# Reading a minibinder interface on a YgjP-like protein

The target is a YgjP-like metallopeptidase domain-containing protein from Micrococcaceae, and the sequence here may be just one domain of it.

Target sequence: MRTEHHITVDELPVLVRRSSRRHKTVSARWENGILCLAVPATMSPTAVETWARTMRERLSSRASPAARTDEELMRRAEKIAHSVFDGRGIPTSIRWVTNQRMRWGSATLSTGAIRISHMLEHMPPWVIDYVIGHEMAHLIVPYDGHGAQFKALEHQLPRVAEAKAFLDGVVWARRLGDGGAPDVAGGKAEES

The site comprises a strand edge, the loop leading into it and a neighboring helix. The binder is a 63-residue minibinder.

Starting binder: MKKYTPYEANIYAIYKGEKIKVPKSLAKDEDGKIVIWDLEDDVPVLEFVRLDENGNVLPVEVE

Predicted complex (target, then binder):
Amino acid sequence: MRTEHHITVDELPVLVRRSSRRHKTVSARWENGILCLAVPATMSPTAVETWARTMRERLSSRASPAARTDEELMRRAEKIAHSVFDGRGIPTSIRWVTNQRMRWGSATLSTGAIRISHMLEHMPPWVIDYVIGHEMAHLIVPYDGHGAQFKALEHQLPRVAEAKAFLDGVVWARRLGDGGAPDVAGGKAEES
Amino acid sequence: MKKYTPYEANIYAIYKGEKIKVPKSLAKDEDGKIVIWDLEDDVPVLEFVRLDENGNVLPVEVE
Repeated sequence: MRTEHHITVDELPVLVRRSSRRHKTVSARWENGILCLAVPATMSPTAVETWARTMRERLSSRASPAARTDEELMRRAEKIAHSVFDGRGIPTSIRWVTNQRMRWGSATLSTGAIRISHMLEHMPPWVIDYVIGHEMAHLIVPYDGHGAQFKALEHQLPRVAEAKAFLDGVVWARRLGDGGAPDVAGGKAEES
Repeated sequence: MKKYTPYEANIYAIYKGEKIKVPKSLAKDEDGKIVIWDLEDDVPVLEFVRLDENGNVLPVEVE
């Protein structure tokens, strides 16, 4: 019999698929930005967590460095600036960060720096581009917050509704993997 | 929908000098790229390991 459920390991969701037909094997793949582990039905929860960490490390070390570098983030930002924002919003720096668990991205208006959460690195490129472009819009209209000028810029990005829905789905999967109730009491799980 | 063509290969693990069957194979995607195929779930995967009785990863080979 096959079952599936989500868990949270190191603050990231993992889809765990258990099968009674699986004997002493473990496999891993990415499904829509979420690590999916296939394990024996009898594997202990502790062993599953250990394998989630191991497989995430193995899959991350095999990723193309160019696709996951800060330099690639900057190339994406420049492409967005020229194709969507008329050359505006290019950050002074943009980087992957590991300590940003409550936000997908952030912009520091005084310096023009953008930070992108490492949780995005295996998500579809159009989701990554949405987050980059969202932070760039803050740099273009720094006094507007999420007001009308900001929203007009954000709506110029391709596939905004799809990207937001994708990120909402990741948040829900993360909360379900924790076994806890959704954070509906004004948590900061939503985008910036 | 992406199609895969089986790539003929025998995949086994060596444990205490013996070959044991590993339920994975190789396949080619439509672009000719070789991928790992999980035979137990019938899907492409990025990693597939076979464990010994103590939970340690067995090395695998292709014939």

Binder residues 46 to 51 make backbone hydrogen bonds along target Lys24, Val26 and Ala28. The target's loop carries Arg21 and Arg22, and its helix presents Trp51, Met55, Arg58, Leu59 and Arg62.

All structures and binding effects here are computed, and none has been tested experimentally. Each mutant is built on, and compared with, the current lead, meaning the best design up to that point.

## The pairing strand and its approach

Glu47Trp replaces a binder glutamate that pairs with the backbone of target Ala28, lies against Met55 and Leu59, and forms salt bridges with Arg58 and Arg62. If you make this substitution, predicted binding goes down sharply. The mutant has no reliable pose, plausibly because a bulky neutral ring cannot satisfy the arginines.

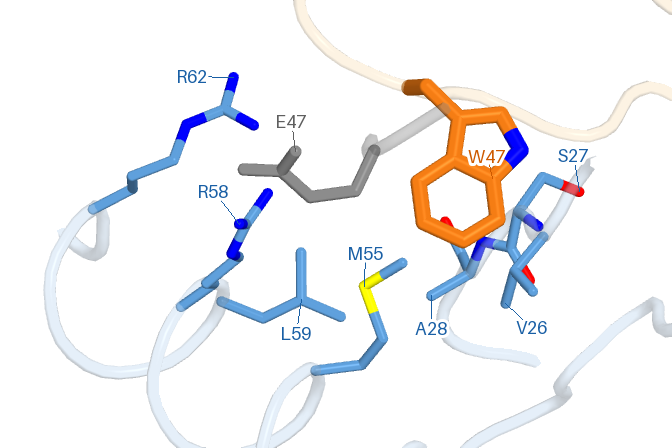
Glu47Trp overlaid on the earlier pose, with the old side chain gray, the new one orange and target residues, including Arg58 and Arg62, blue. The close-ups each come from a single predicted structure, whose polar contacts are dashed; only those that persist from model to model count as bonds in the text.

Phe48Asp puts an acid in place of a ring resting on target Thr25 and Ser27. This mutant's modeled affinity is far below the current lead's. No convincing complex emerges, and the likely cost is trading a broad packing surface for a small charge that prefers water.

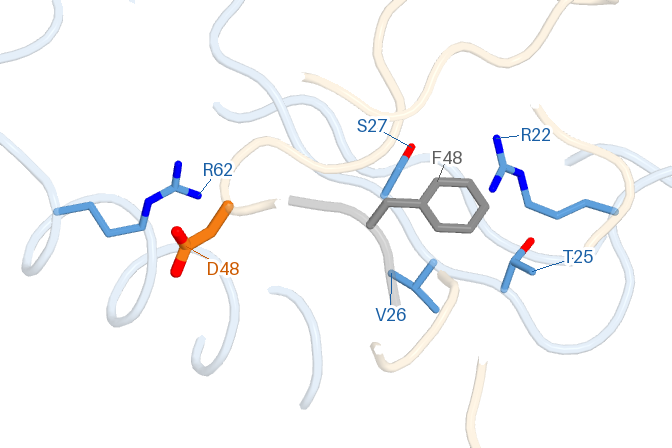
Phe48Asp overlaid on the earlier pose, near target Thr25 and Ser27.

Glu47Ala trims the glutamate that bridges target Arg58 and Arg62 to a methyl group. Should the binder carry it, affinity is expected to fall steeply. Again the pose is uncertain. Since small and large neutral residues both fare badly, the missing charge looks responsible.

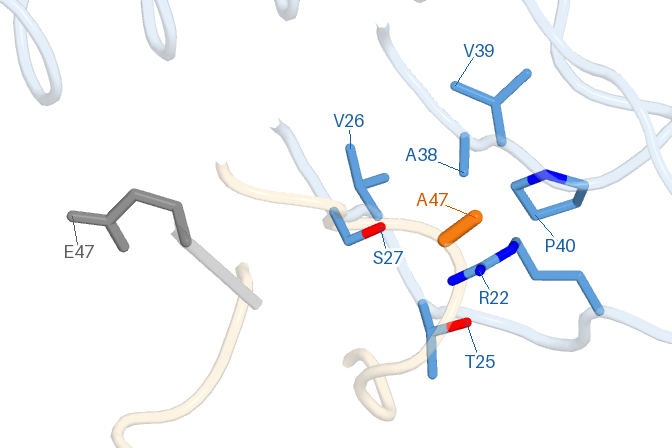
Glu47Ala overlaid on the earlier pose, with target Thr25, Val26 and Ser27.

Val45Ser alters a binder loop residue that sits against target Ser27 and Arg29. It seems to diminish predicted affinity. Serine only grazes those residues and Ala28, which suggests that valine's nonpolar bulk is useful even against polar side chains.

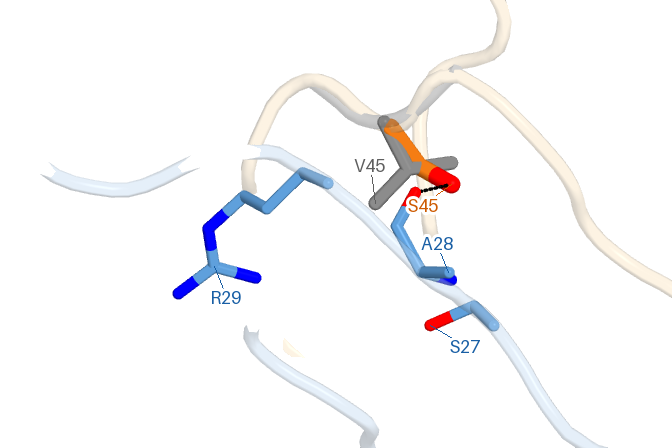
Val45Ser beside target Ser27, Ala28 and Arg29.

Pro44Glu swaps out a proline that hardly reaches target Arg29. Make this change and computed binding drops a long way. There is no dependable pose, and so slight a contact doesn't explain that. Proline may help shape the backbone leading into the pairing strand.

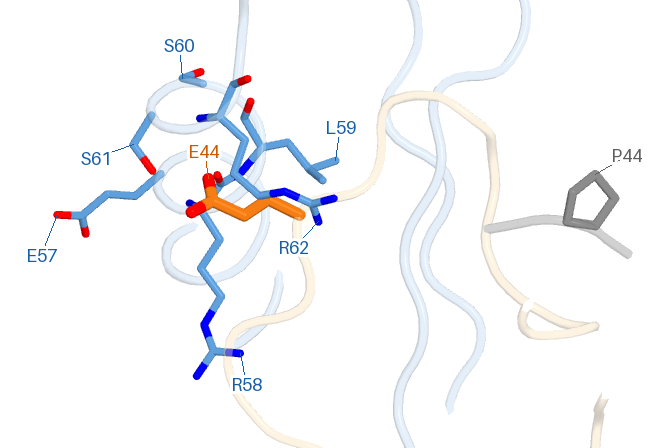
Pro44Glu overlaid on the earlier pose, with target residues Glu57 through Arg62.

Val49Asp changes a valine that pairs with the backbone of target Val26 and nestles among Val26, Trp51 and Met55. Predicted affinity is greatly decreased relative to the current lead. The binder cannot be placed with confidence, probably because burying a carboxylate in this hydrophobic patch is costly.

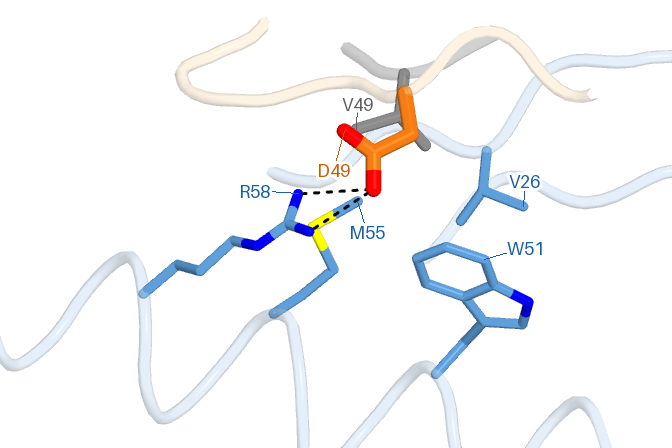
Val49Asp with target Val26, Trp51 and Met55.

Glu47Asp shortens the acid facing target Arg58 and Arg62 by one methylene. Should the binder carry this substitution, its affinity is predicted to rise, and the mutant becomes the current lead. Aspartate keeps both salt bridges and the backbone bond to target Ala28, and now lies against Met55 and Arg62.

Elsewhere, binder Leu46 gains contact with target Arg29, and binder Lys24 reaches target Ser27 and Arg22, while binder Glu40 and Phe48 stop packing against target Thr25. The shorter acid may seat the strand more comfortably while preserving the charge pairing.

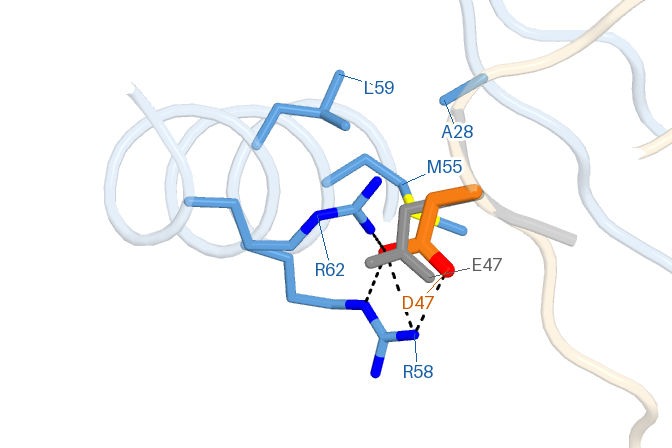
Glu47Asp with target Ala28, Met55, Arg58 and Arg62.

## Around the target's arginine loop

Glu40Ile removes a salt bridge to target Arg22, along with hydrogen bonds to Thr25 and the His23 backbone. It appears to enhance modeled affinity, and joins Glu47Asp in the current lead. Isoleucine leans on target Arg21 and Arg22. Arginine has a hydrocarbon stem, and covering it may be worth more here than polar bonds that compete with water.

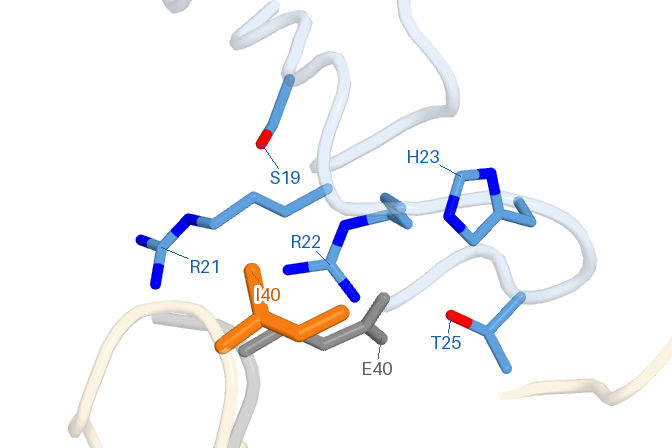
Glu40Ile beside target Arg21, Arg22, His23 and Thr25.

Asp41Glu lengthens the neighboring acid, which forms a salt bridge with target Arg22. If you make it, predicted binding stays about level, so the current lead keeps aspartate. Glutamate merely brushes target Arg2, Arg17, Ser19, Arg22 and Ala38, implying that this particular bridge contributes little.

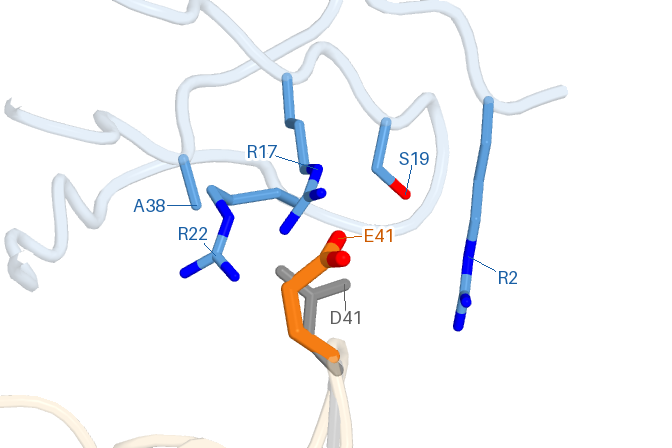
Asp41Glu with target Arg2, Arg17, Ser19 and Arg22.

## Across the face of the target strand

Phe48Val puts a smaller, branched hydrophobe where the ring meets target Ser27. Computed affinity ends up far below that of the current lead. Valine still touches that serine, but the pose shifts: binder Lys24 and Val45 lose their contacts with it, while binder Leu51 gains packing against target Lys24. Hydrophobicity alone is apparently not enough.

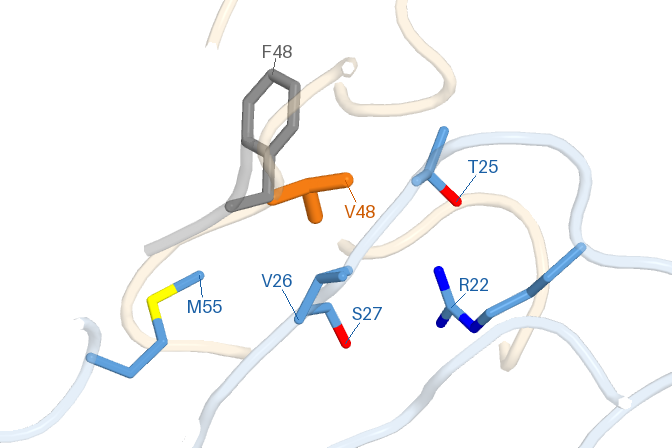
Phe48Val near target Thr25, Val26 and Ser27.

Arg50Gly deletes a side chain lying along target Lys24 and Thr25. With glycine there, expect affinity to fall heavily. Little local contact remains, and binder Pro23, Asp38 and Val49 lose interactions with the target strand, although binder Val22 picks up target Thr25. Lost packing and a more flexible backbone could both contribute.

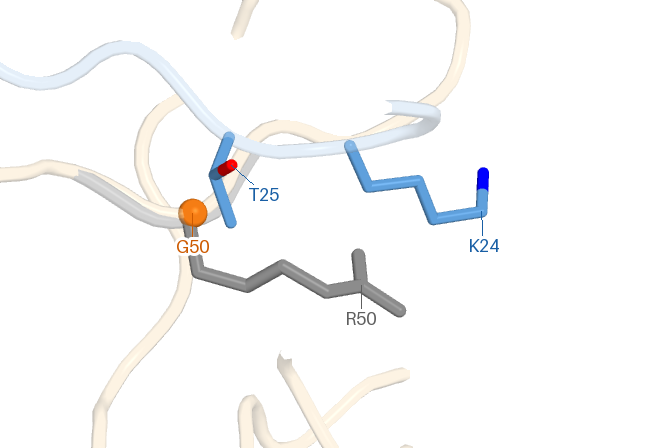
Arg50Gly beside target Lys24 and Thr25.

Lys24Phe changes the binder's own Lys24, which hydrogen bonds to target Ser27 and sits near the positive charge of target Arg22. The substitution seems to strengthen predicted binding and is carried forward in the current lead. The ring covers target Thr25 and Ser27, probably adding packing while relieving repulsion. Binder Arg50 also ends up near the like charge of target Lys24.

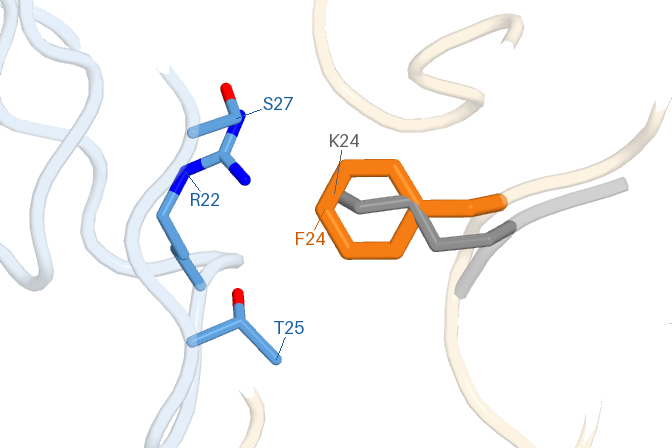
Binder Lys24Phe with target Arg22, Thr25 and Ser27.

Val45Tyr places a large aromatic where valine contacts target Ser27 and Arg29. If you introduce it, modeled binding goes down markedly. The pose moves, tyrosine finds no lasting contact, and binder Phe24, Val43 and Leu46 each lose some packing. Taken with the serine result, this points to a position suited to a compact hydrophobe.

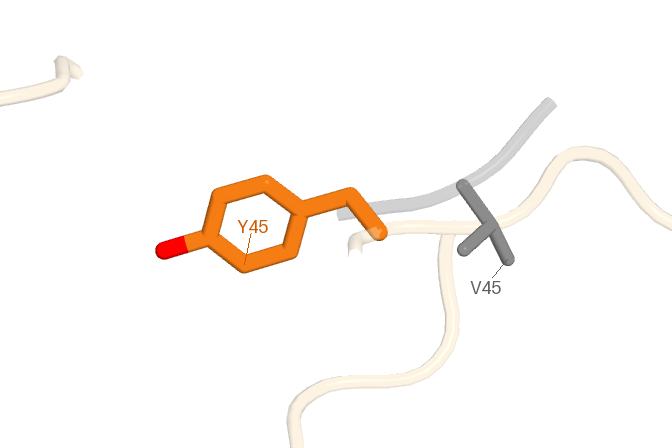
Val45Tyr with the old binder overlaid on the new pose and no target residue near enough to draw.

## The target helix and adjoining strand

Ile36Lys adds a positive charge at a binder position with no persistent target contact. The mutant's predicted affinity is lower than the current lead's. Lysine lands near target Arg62, so repulsion is a reasonable explanation. Binder Arg50 also loses its packing against target Thr25.

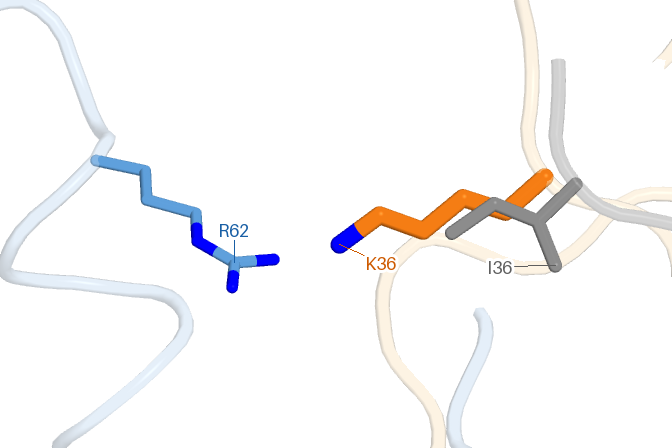
Ile36Lys near target Arg62.

Leu51Phe enlarges a binder residue that bonds to the backbone of target Lys24 and fits against that lysine and target Trp51. Should the binder carry it, computed affinity will fall substantially. No trustworthy pose results, perhaps because the rigid ring cannot fit where leucine does without disturbing the backbone pairing.

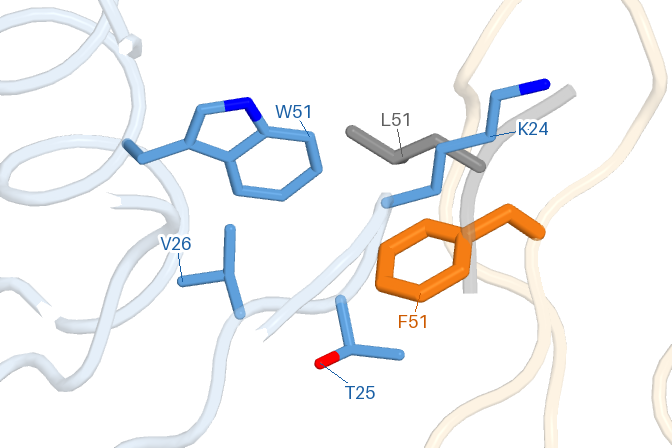
Binder Leu51Phe overlaid on the earlier pose, with target Lys24 and Trp51.

Phe48His changes the ring of a residue that now rests on target Ser27 and makes a backbone hydrogen bond to target Arg58. It seems to weaken predicted affinity greatly. Histidine retains the serine contact but not the hydrogen bond. Together with aspartate and valine, it suggests a need for a large, nonpolar ring.

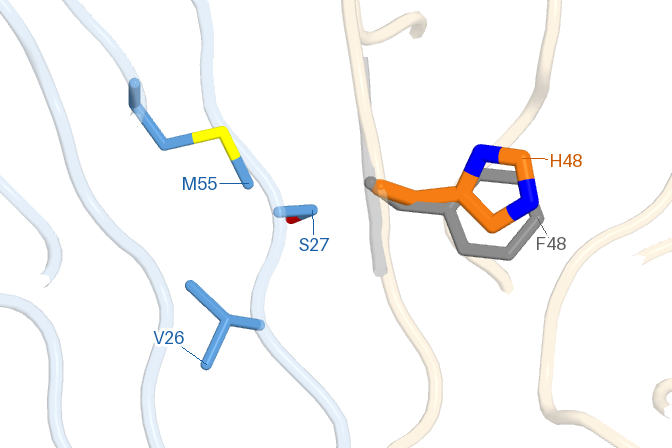
Phe48His with target Val26, Ser27 and Met55.

Pro23Asn replaces a binder loop proline touching target Thr25. Make this substitution and modeled binding holds roughly steady, leaving the current lead unchanged. Asparagine makes no consistent contact, so the proline's contribution is probably minor.

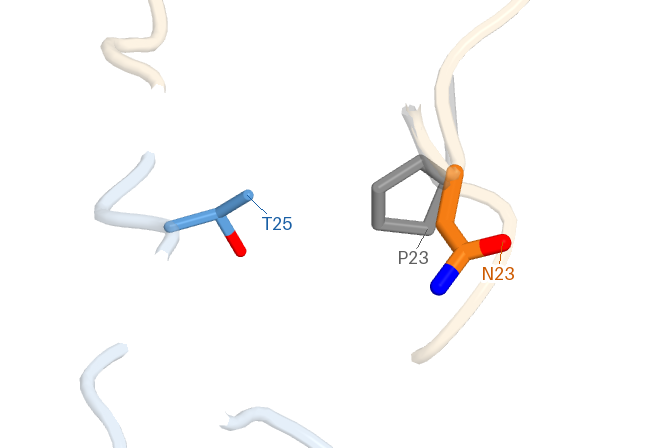
Pro23Asn near target Thr25.

Val49Thr exchanges a methyl for a hydroxyl on the side chain tucked against target Val26, Trp51 and Met55. Predicted affinity is much reduced relative to the current lead. Threonine keeps the backbone pairing and the target Trp51 contact, but the pose shifts, and it hydrogen bonds to target Arg58 while losing packing against Val26 and Met55. As with aspartate, polarity seems poorly tolerated here, even at nearly the same shape.

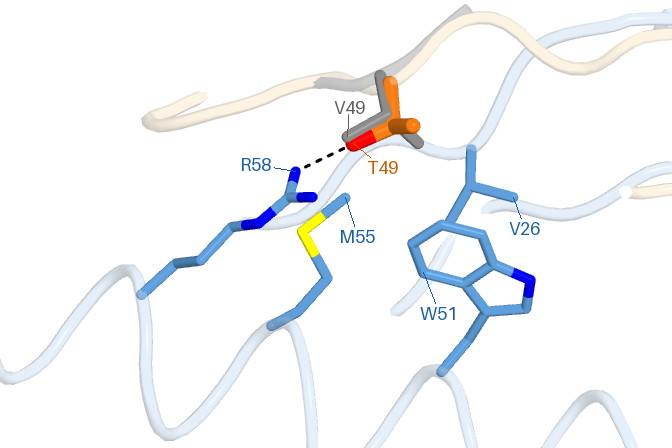
Val49Thr with target Val26, Trp51, Met55 and Arg58.

## The interface as a whole

The best design is Lys24Phe/Glu40Ile/Glu47Asp. It is predicted to bind far better than the starting binder, and its interface is modeled with confidence.

Final binder: MKKYTPYEANIYAIYKGEKIKVPFSLAKDEDGKIVIWDLIDDVPVLDFVRLDENGNVLPVEVE

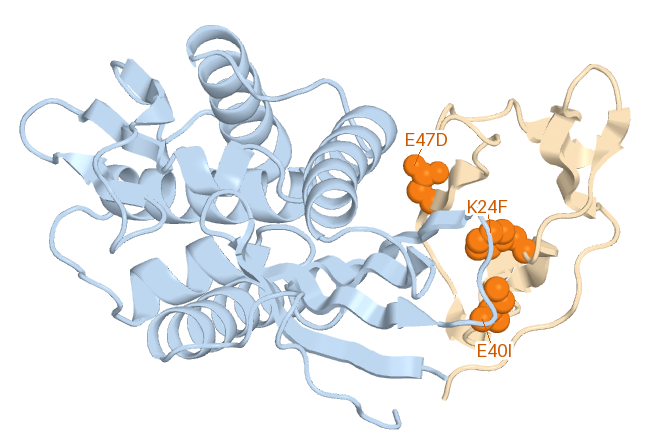
The final complex, with the target pale blue, the binder pale orange and the substituted side chains Phe24, Ile40 and Asp47 as orange spheres.

The predictions favor a binder that pairs its backbone with target Lys24, Val26 and Ala28 and supports that pairing with closely fitted side chains. Binder position 47 needs an acid for target Arg58 and Arg62, preferably aspartate. Among the residues tried, phenylalanine does best at 48, valine at 45 and 49, and leucine at 51. Binder Pro44 and Arg50 are worth keeping, though each is compared with only one alternative.

Around that core, the models prefer nonpolar packing: phenylalanine at binder position 24 over target Thr25 and Ser27, and isoleucine at 40 against target Arg21 and Arg22. Binder positions 23 and 41 look more forgiving. The changes to avoid, on these predictions, are a neutral residue at 47, polarity at 49, extra bulk at 45 or 51, glycine at 50, and a positive charge near the target's arginines.